Interviewer: What surface does the binder cover on this target, signal peptidase I from Parasutterella?

Designer: It lies along the edges of several strands, including one near the start of the chain, and across a patch of aromatic side chains bordered by charged ones. All structures here are computed rather than measured, as is every verdict on whether binding rises, falls or holds.

Interviewer: The target sequence is MYFIDLKRVEAKPVKGEAYSFVIRLRPLAGKDKRSQEFTWAKRLAAVEGDTIEITKDGKFLVNGTVVRDSLPLAAKLGKEPEYFSRRQVLKKGELYFLGDTETSYDSRYWGPVKVTQLRGKVIGGVF

The starting design, a 65-residue minibinder, is MKIEVIEARNADGKKIWVAIPDNGSKLVFPEKDSDKTKEEIRKYARDIFEPILSGKYKKEDDDNQ

Predicted starting complex, target first:
Amino acid sequence: MYFIDLKRVEAKPVKGEAYSFVIRLRPLAGKDKRSQEFTWAKRLAAVEGDTIEITKDGKFLVNGTVVRDSLPLAAKLGKEPEYFSRRQVLKKGELYFLGDTETSYDSRYWGPVKVTQLRGKVIGGVF
Amino acid sequence: MKIEVIEARNADGKKIWVAIPDNGSKLVFPEKDSDKTKEEIRKYARDIFEPILSGKYKKEDDDNQ
């Protein structure tokens, strides 16, 4: 059983800590195509000044260290893994979040999350 | 898809629900949903996650990016 306690985000985000944040998603089909906002909780993997890389074979690196080995959701999203390949130095206010599993839907597919999207900091429980 | 629903507390100490599908992604529900049942939350979360994980949504930037 998981427990999650949140507090307000007051300080600069800290890598390795978990946060809640909003992501906007738009339905691609159906009657109502308005964008919708969902609140997610994940661990902060990269911040301003970090270099992230996603290789053509789907590895995710932070500052040269492999942190995830594959992009298992690429096919389900209708994309080749190369679609997500990139290398960039994160700018002020840019954050990369990862879930705890390889199959998590996270910043490897979304790109950066802005610090303005943060809604809470996870302070307790098993995350 | 199998979805676990757990109790959590928001920053004001109020009960909220969190839905955790078997891929480990966590959706945090607002306080206004706290009086829904776990089964209602599980159904709602499934209706959200299944289309997202099958490519039926596009991530949208906050303003114009």

Each mutant is made from the best design so far and compared with it. Would I48L, S54G and K58L be a gain or a loss for binding?

Designer: A predicted loss, so the starting design stays. On the binder's helix, position 48 still meets target F38 and position 54 still only grazes target K76. Position 58 keeps its backbone pairing with target R26. Binder S25 and L53 both lose target Y105, which may matter, but no single mutation can be blamed.

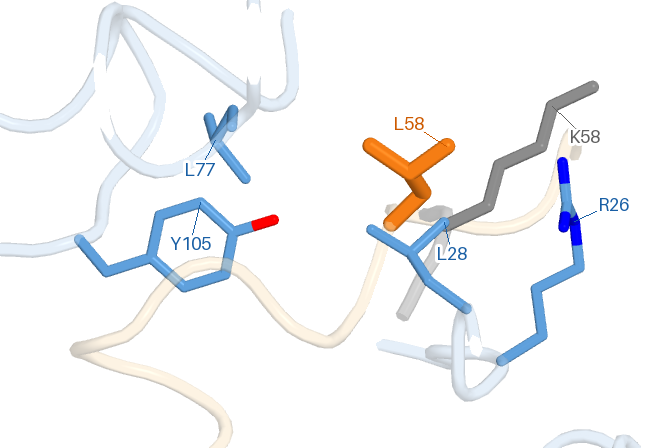
K58L beside target R26, L28, L77 and Y105, with the old side chain gray, the new one orange and the target's residues blue. Each close-up shows one of several predicted models, with close polar atoms joined by dashes; the description keeps to bonds found in a majority of the models.

Interviewer: Could A8T, K58A and D62H boost affinity?

Designer: No, predicted binding stays about level, and they aren't kept. Binder T8 adds hydrogen bonds to target I4 and D5, and H62 reaches target Q117, but binder R9 loses its backbone pairing with I4. Alanine at 58 still pairs with target R26, suggesting that this strand position works mainly through its backbone.

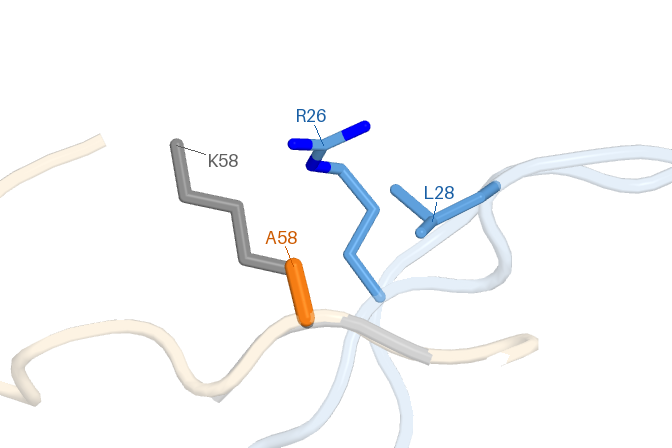
K58A with target R26 and L28.

Interviewer: Categorise D12L with I52F: affinity-enhancing, reducing or neutral.

Designer: Affinity-reducing, by prediction. Leucine in the binder's loop gives up the salt bridge from D12 to target R8. Phenylalanine at 52 meets the same target residues as isoleucine, L25, W40 and Y105, so the extra bulk finds no new partner.

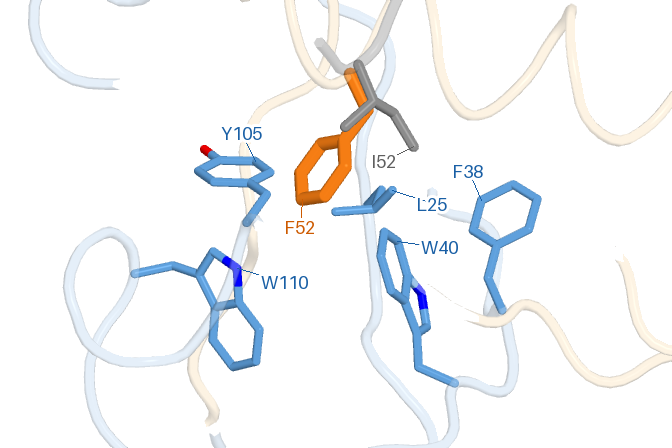
I52F among target L25, F38, W40, Y105 and W110.

Interviewer: Briefly: V18K with I20V, and binding?

Designer: They greatly impair predicted binding. In the binder's second strand, V18 originally rests against target I4, while I20 brushes target Y2. The mutant can't be placed reliably on the target, so I can only infer that a charge is unwelcome at that hydrophobic contact.

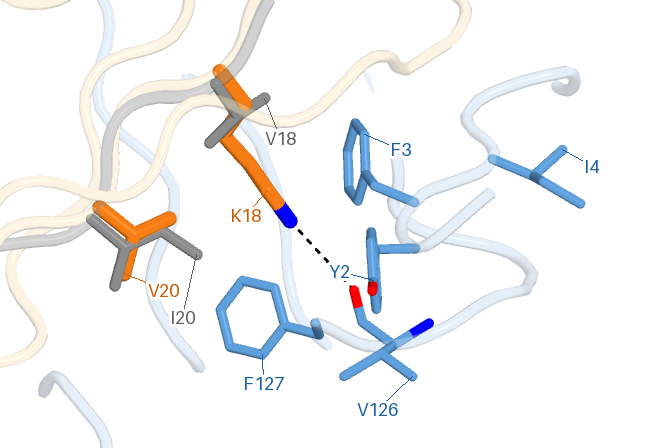
V18K and I20V near target Y2, F3, I4 and F127.

Interviewer: Say whether V18W with I52N raises binding.

Designer: It doesn't; predicted binding falls sharply. Again the binding arrangement is uncertain. Tryptophan may crowd target I4, and asparagine puts a polar group where binder I52 meets target L25, W40 and Y105. Either could be responsible.

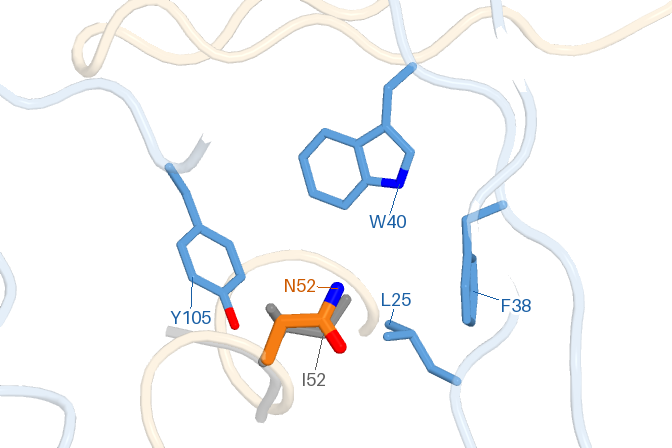
I52N with target L25, F38, W40 and Y105.

Interviewer: Is binding lower or higher after K56D and E60M?

Designer: Lower, as modelled. Binder position 56 keeps its backbone pairing with target L28. Methionine at 60 still lies against target R24, but loses glutamate's backbone pairing with it, the salt bridge to target R26 and the hydrogen bond to target S35. An acid probably suits this arginine-rich edge better.

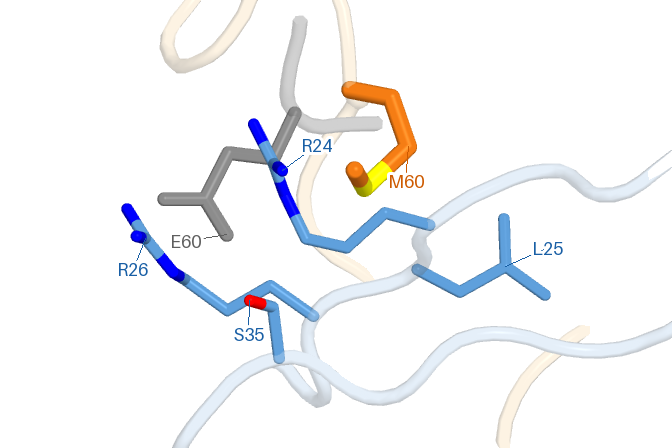
E60M beside target R24, L25, R26 and S35.

Interviewer: Would I6V, S25D and D63V be a gain or a loss?

Designer: A large predicted gain, and this becomes the best design so far. In the binder's loop, aspartate at 25 turns serine's hydrogen bond with target K42 into a salt bridge and adds a hydrogen bond to target S104. Position 6 shifts from target Y2 and I4 to F3, and binder E7 now pairs with the F3 backbone. V63 makes no lasting contact. The charge match and the longer strand pairing are both plausible causes.

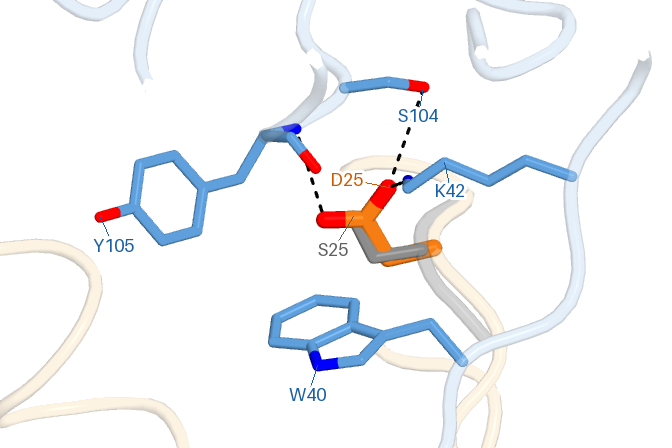
S25D with target W40, K42, S104 and Y105.

Interviewer: Could E7K, A8I and L53R strengthen binding?

Designer: No, they likely weaken it, and they aren't kept. Binder position 7 lets go of target Y2 and F3, and its neighbours loosen too, although isoleucine at 8 reaches target L6. Arginine at 53 abandons target Y105 and only skims target K76, a like charge.

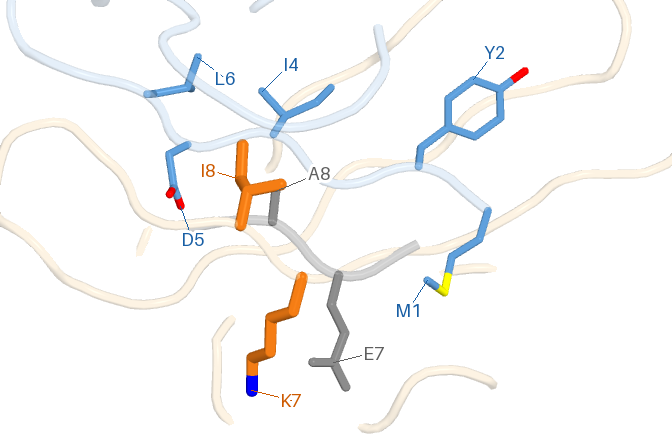
A8I and E7K along target M1, Y2, I4, D5 and L6.

Interviewer: How would you categorise A11V, L53M and Q65N?

Designer: Affinity-enhancing in the prediction, making this the best design so far. Valine at 11 keeps target K7 and R8, adds L6 and gains a backbone hydrogen bond to R8. Methionine at 53 spans target Y105 and L73, where leucine reaches only Y105. N65 stays off the interface. Broader hydrophobic contact may explain the gain, though binder I52 loses target W40.

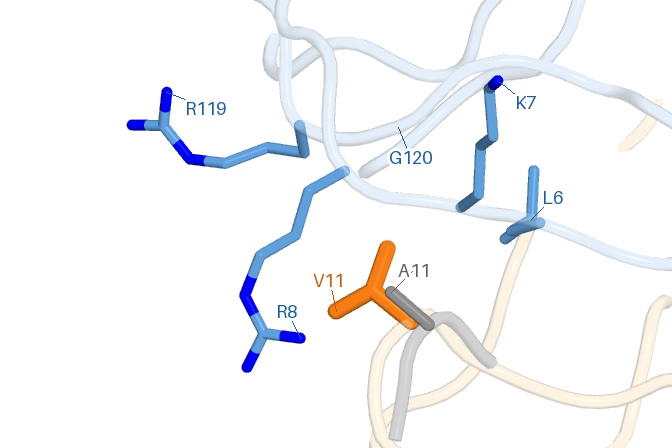
A11V near target L6, K7 and R8.

Interviewer: What do R9E and K58E do to binding?

Designer: Essentially nothing, computationally, so neither is adopted. Glutamate at 9 sits near target D5, a like charge, and loses target Y2 and the pairing with I4. Glutamate at 58 forms a salt bridge with target R26, but binder E60 loses its own, so that bridge merely changes hands.

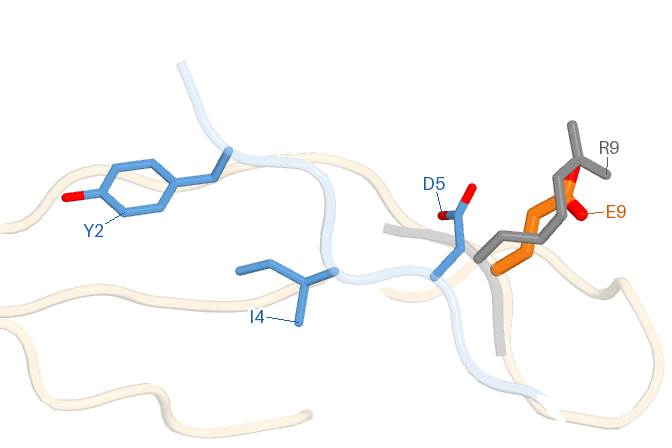
R9E with target Y2, I4 and D5.

Interviewer: Do N23E and K59R raise binding?

Designer: They don't; they lower it steeply in the model. Binder N23 normally hydrogen-bonds to the target loop at T101, T103 and S104. Glutamate trades those bonds for a salt bridge with target K76, and binder D25 loses target W40, K42 and S104. Arginine at 59 gains hydrogen bonds to target W110, P112 and Q117, but these apparently can't offset the rearranged loop.

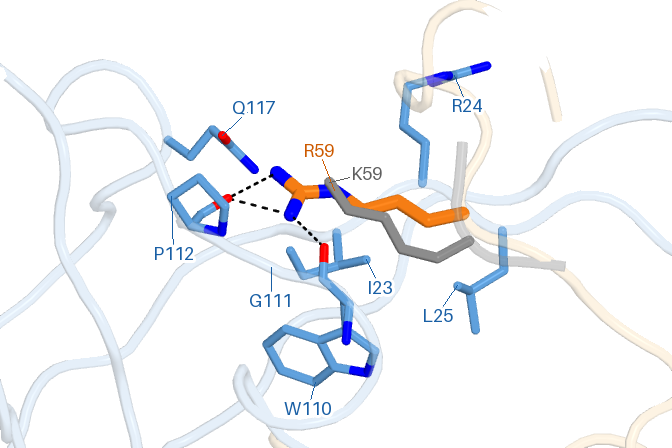
K59R among target I23, L25, W110, P112 and Q117.

Interviewer: Lower or higher after G55Q and K58E?

Designer: Predicted binding is much lower. Binder E58 again bridges to target R26, and since it appears in a level mutant, suspicion falls on G55Q. Glutamine presses against target L77 and G78, where glycine makes only glancing contact nearby. The turn after the binder's helix may need glycine's small size or flexibility.

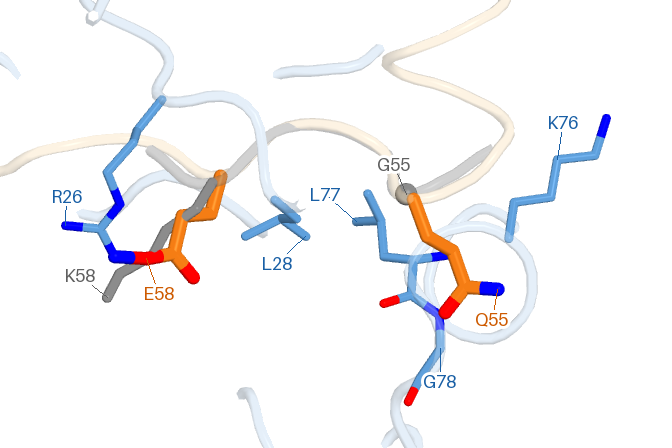
K58E and G55Q with target R26, L28, K76, L77 and G78.

Interviewer: Are A8L, L27F and N65K a gain or a loss?

Designer: A large predicted loss. Leucine at 8 leaves target I4 for Y2 and F127, while binder R9 loses its pairing with target L6, and V11 loses L6 and K7. The larger side chain may displace the binder's first strand. Position 27 still meets target W40, and 65 remains out of contact.

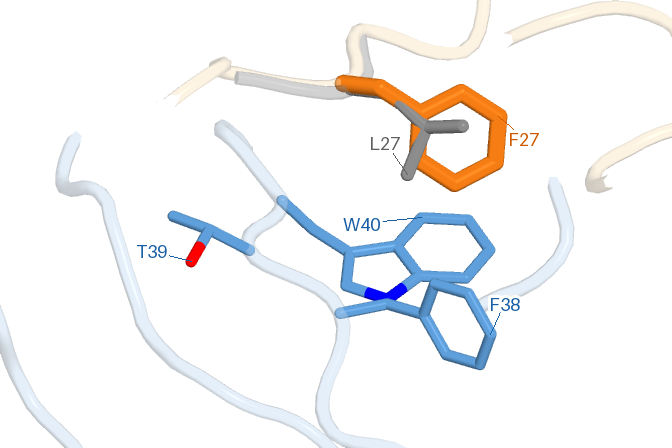
L27F beside target F38, T39 and W40.

Interviewer: Could N10H, K26L and M53I improve affinity?

Designer: No, they likely reduce it greatly. In the best design so far, binder K26 forms a salt bridge with target D100 and lies against target I4 and F127. Leucine loses these, though it keeps the backbone pairing with target A41. Isoleucine at 53 misses target L73. Histidine at 10 gains a hydrogen bond to target L6, but binder D12 loses its bridge to target R8.

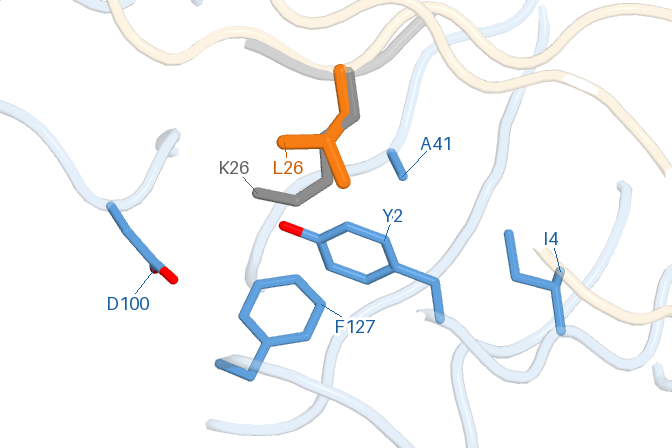
K26L with target Y2, I4, A41, D100 and F127.

Interviewer: Which category fits L27F with Y57L?

Designer: Affinity-reducing, as computed. Tyrosine in the binder's fourth strand covers target L25, R26, P27 and F38, whereas leucine retains only L25 and P27. Binder F27 still meets target W40, but F49 no longer does. Both the missing ring at 57 and crowding at 27 could contribute.

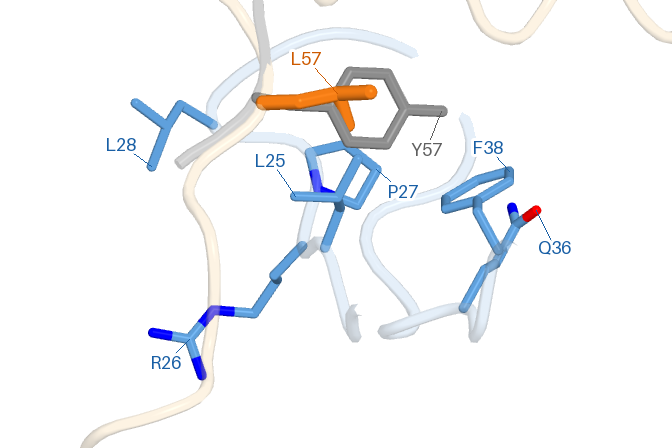
Y57L against target L25, R26, P27 and F38.

Interviewer: In short, V11F with M53D?

Designer: They severely impair predicted binding. Phenylalanine at 11 keeps target K7 and meets D5, but loses L6 and R8, perhaps because it is too bulky. Aspartate at 53 gains a salt bridge with target K76 while leaving L73 and Y105, which looks a poor exchange.

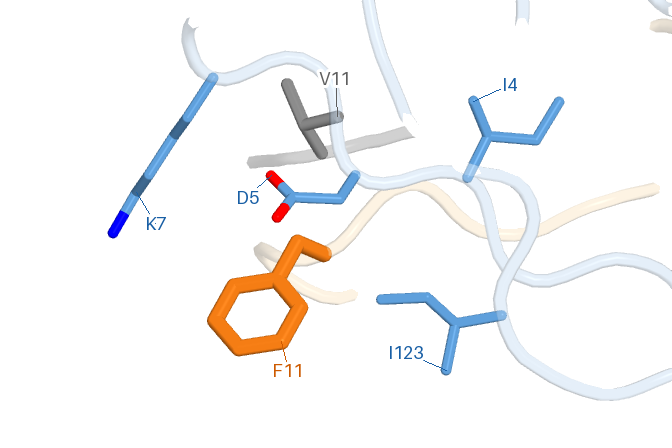
V11F near target I4, D5, K7 and I123, with the old binder laid onto the new pose.

Interviewer: Say whether V6Y, K26L and V28H raise binding.

Designer: They don't; predicted binding drops a long way. Tyrosine at 6 loses target F3, and leucine at 26 again forfeits target D100 and F127. Histidine at 28 keeps its pairing with target T39 and reaches target I4 and L6. Both mutants carrying K26L fare badly, which points toward the lysine mattering without proving it.

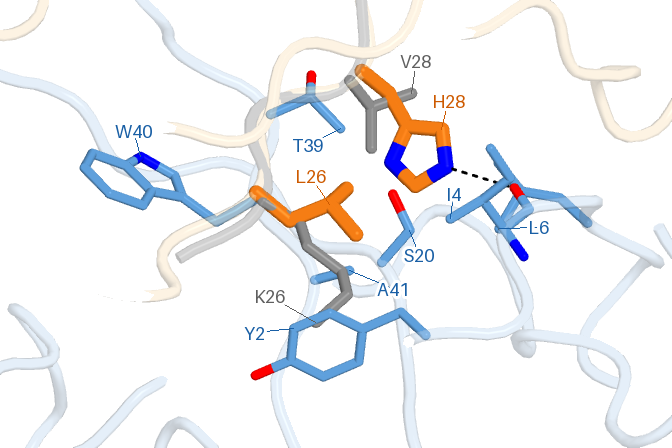
K26L and V28H with target Y2, I4, L6, T39 and A41.

Interviewer: Is binding lower or higher after V28L and M53F?

Designer: Higher, by prediction, and this is now the best design so far. Each keeps its partners: target T39 for binder position 28, and target L73 and Y105 for 53. Elsewhere, binder L27 gains target F38, and salt bridges link binder R9 to target D5 and binder E60 to target R24. Larger hydrophobic side chains may fit more snugly, but their own contacts don't explain the gain.

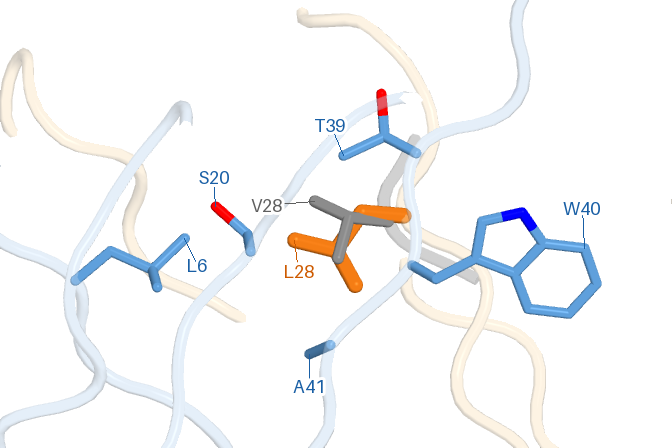
V28L near target L6, S20, T39, W40 and A41.

Interviewer: Would R9E, N23L and E60I be a gain or a loss?

Designer: A large predicted loss, so they aren't kept. Glutamate at 9 replaces the bridge to target D5 with a like-charge encounter, and binder V6 and E7 lose target F3. Leucine at 23 can hydrogen-bond to the target loop only through its backbone. Isoleucine at 60 loses the bridges to target R24 and R26. An earlier mutant with R9E stays level, so that mutation may not be the main cause.

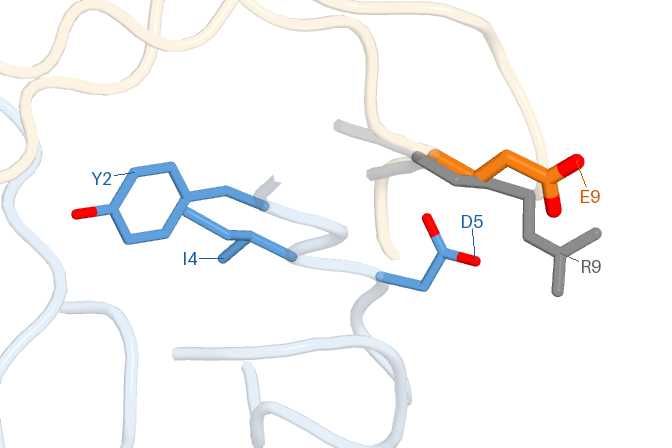
R9E beside target Y2, I4 and D5.

Interviewer: Which design comes out best overall?

Designer: The one carrying I6V, A11V, S25D, V28L, L53F, D63V and Q65N, which is predicted to bind far better than the start, with a confidently modelled interface. Its sequence is MKIEVVEARNVDGKKIWVAIPDNGDKLLFPEKDSDKTKEEIRKYARDIFEPIFSGKYKKEDDVNN

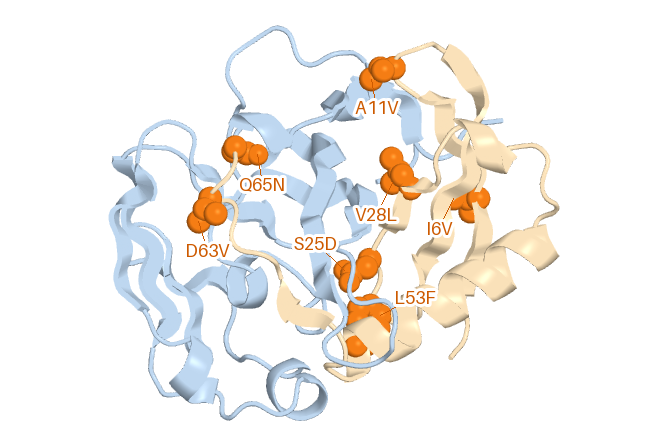
The whole final complex, with the target pale blue, the binder pale orange and the side chains that differ from the start as orange spheres.

Interviewer: What does this target want from a binder?

Designer: The predictions favor backbone pairing along three stretches: binder 7 and 9 with target F3, I4 and L6; binder 26 and 28 with target A41 and T39; and binder 56, 58 and 60 with target L28, R26 and R24.

They favor compact side chains at binder 6, 8, 11 and 18, and hydrophobic ones at 27, 28, 48, 49 and 52 around target F38, T39 and W40. Position 53 does best with methionine or phenylalanine spanning target L73 and Y105, and 57 with tyrosine. Around these, they favor binder D12 facing target R8, D25 facing K42, K26 facing D100 and E60 facing R24 and R26, with N23 holding the target loop and glycine at 55. Position 58 seems more forgiving.

They argue against bulk at 8 and 11, charge at 18 or 53, and hydrophobic replacements for those charged residues. A new salt bridge seems a poor bargain when it displaces established contacts. Because the mutations come in groups, each single-position preference remains an inference.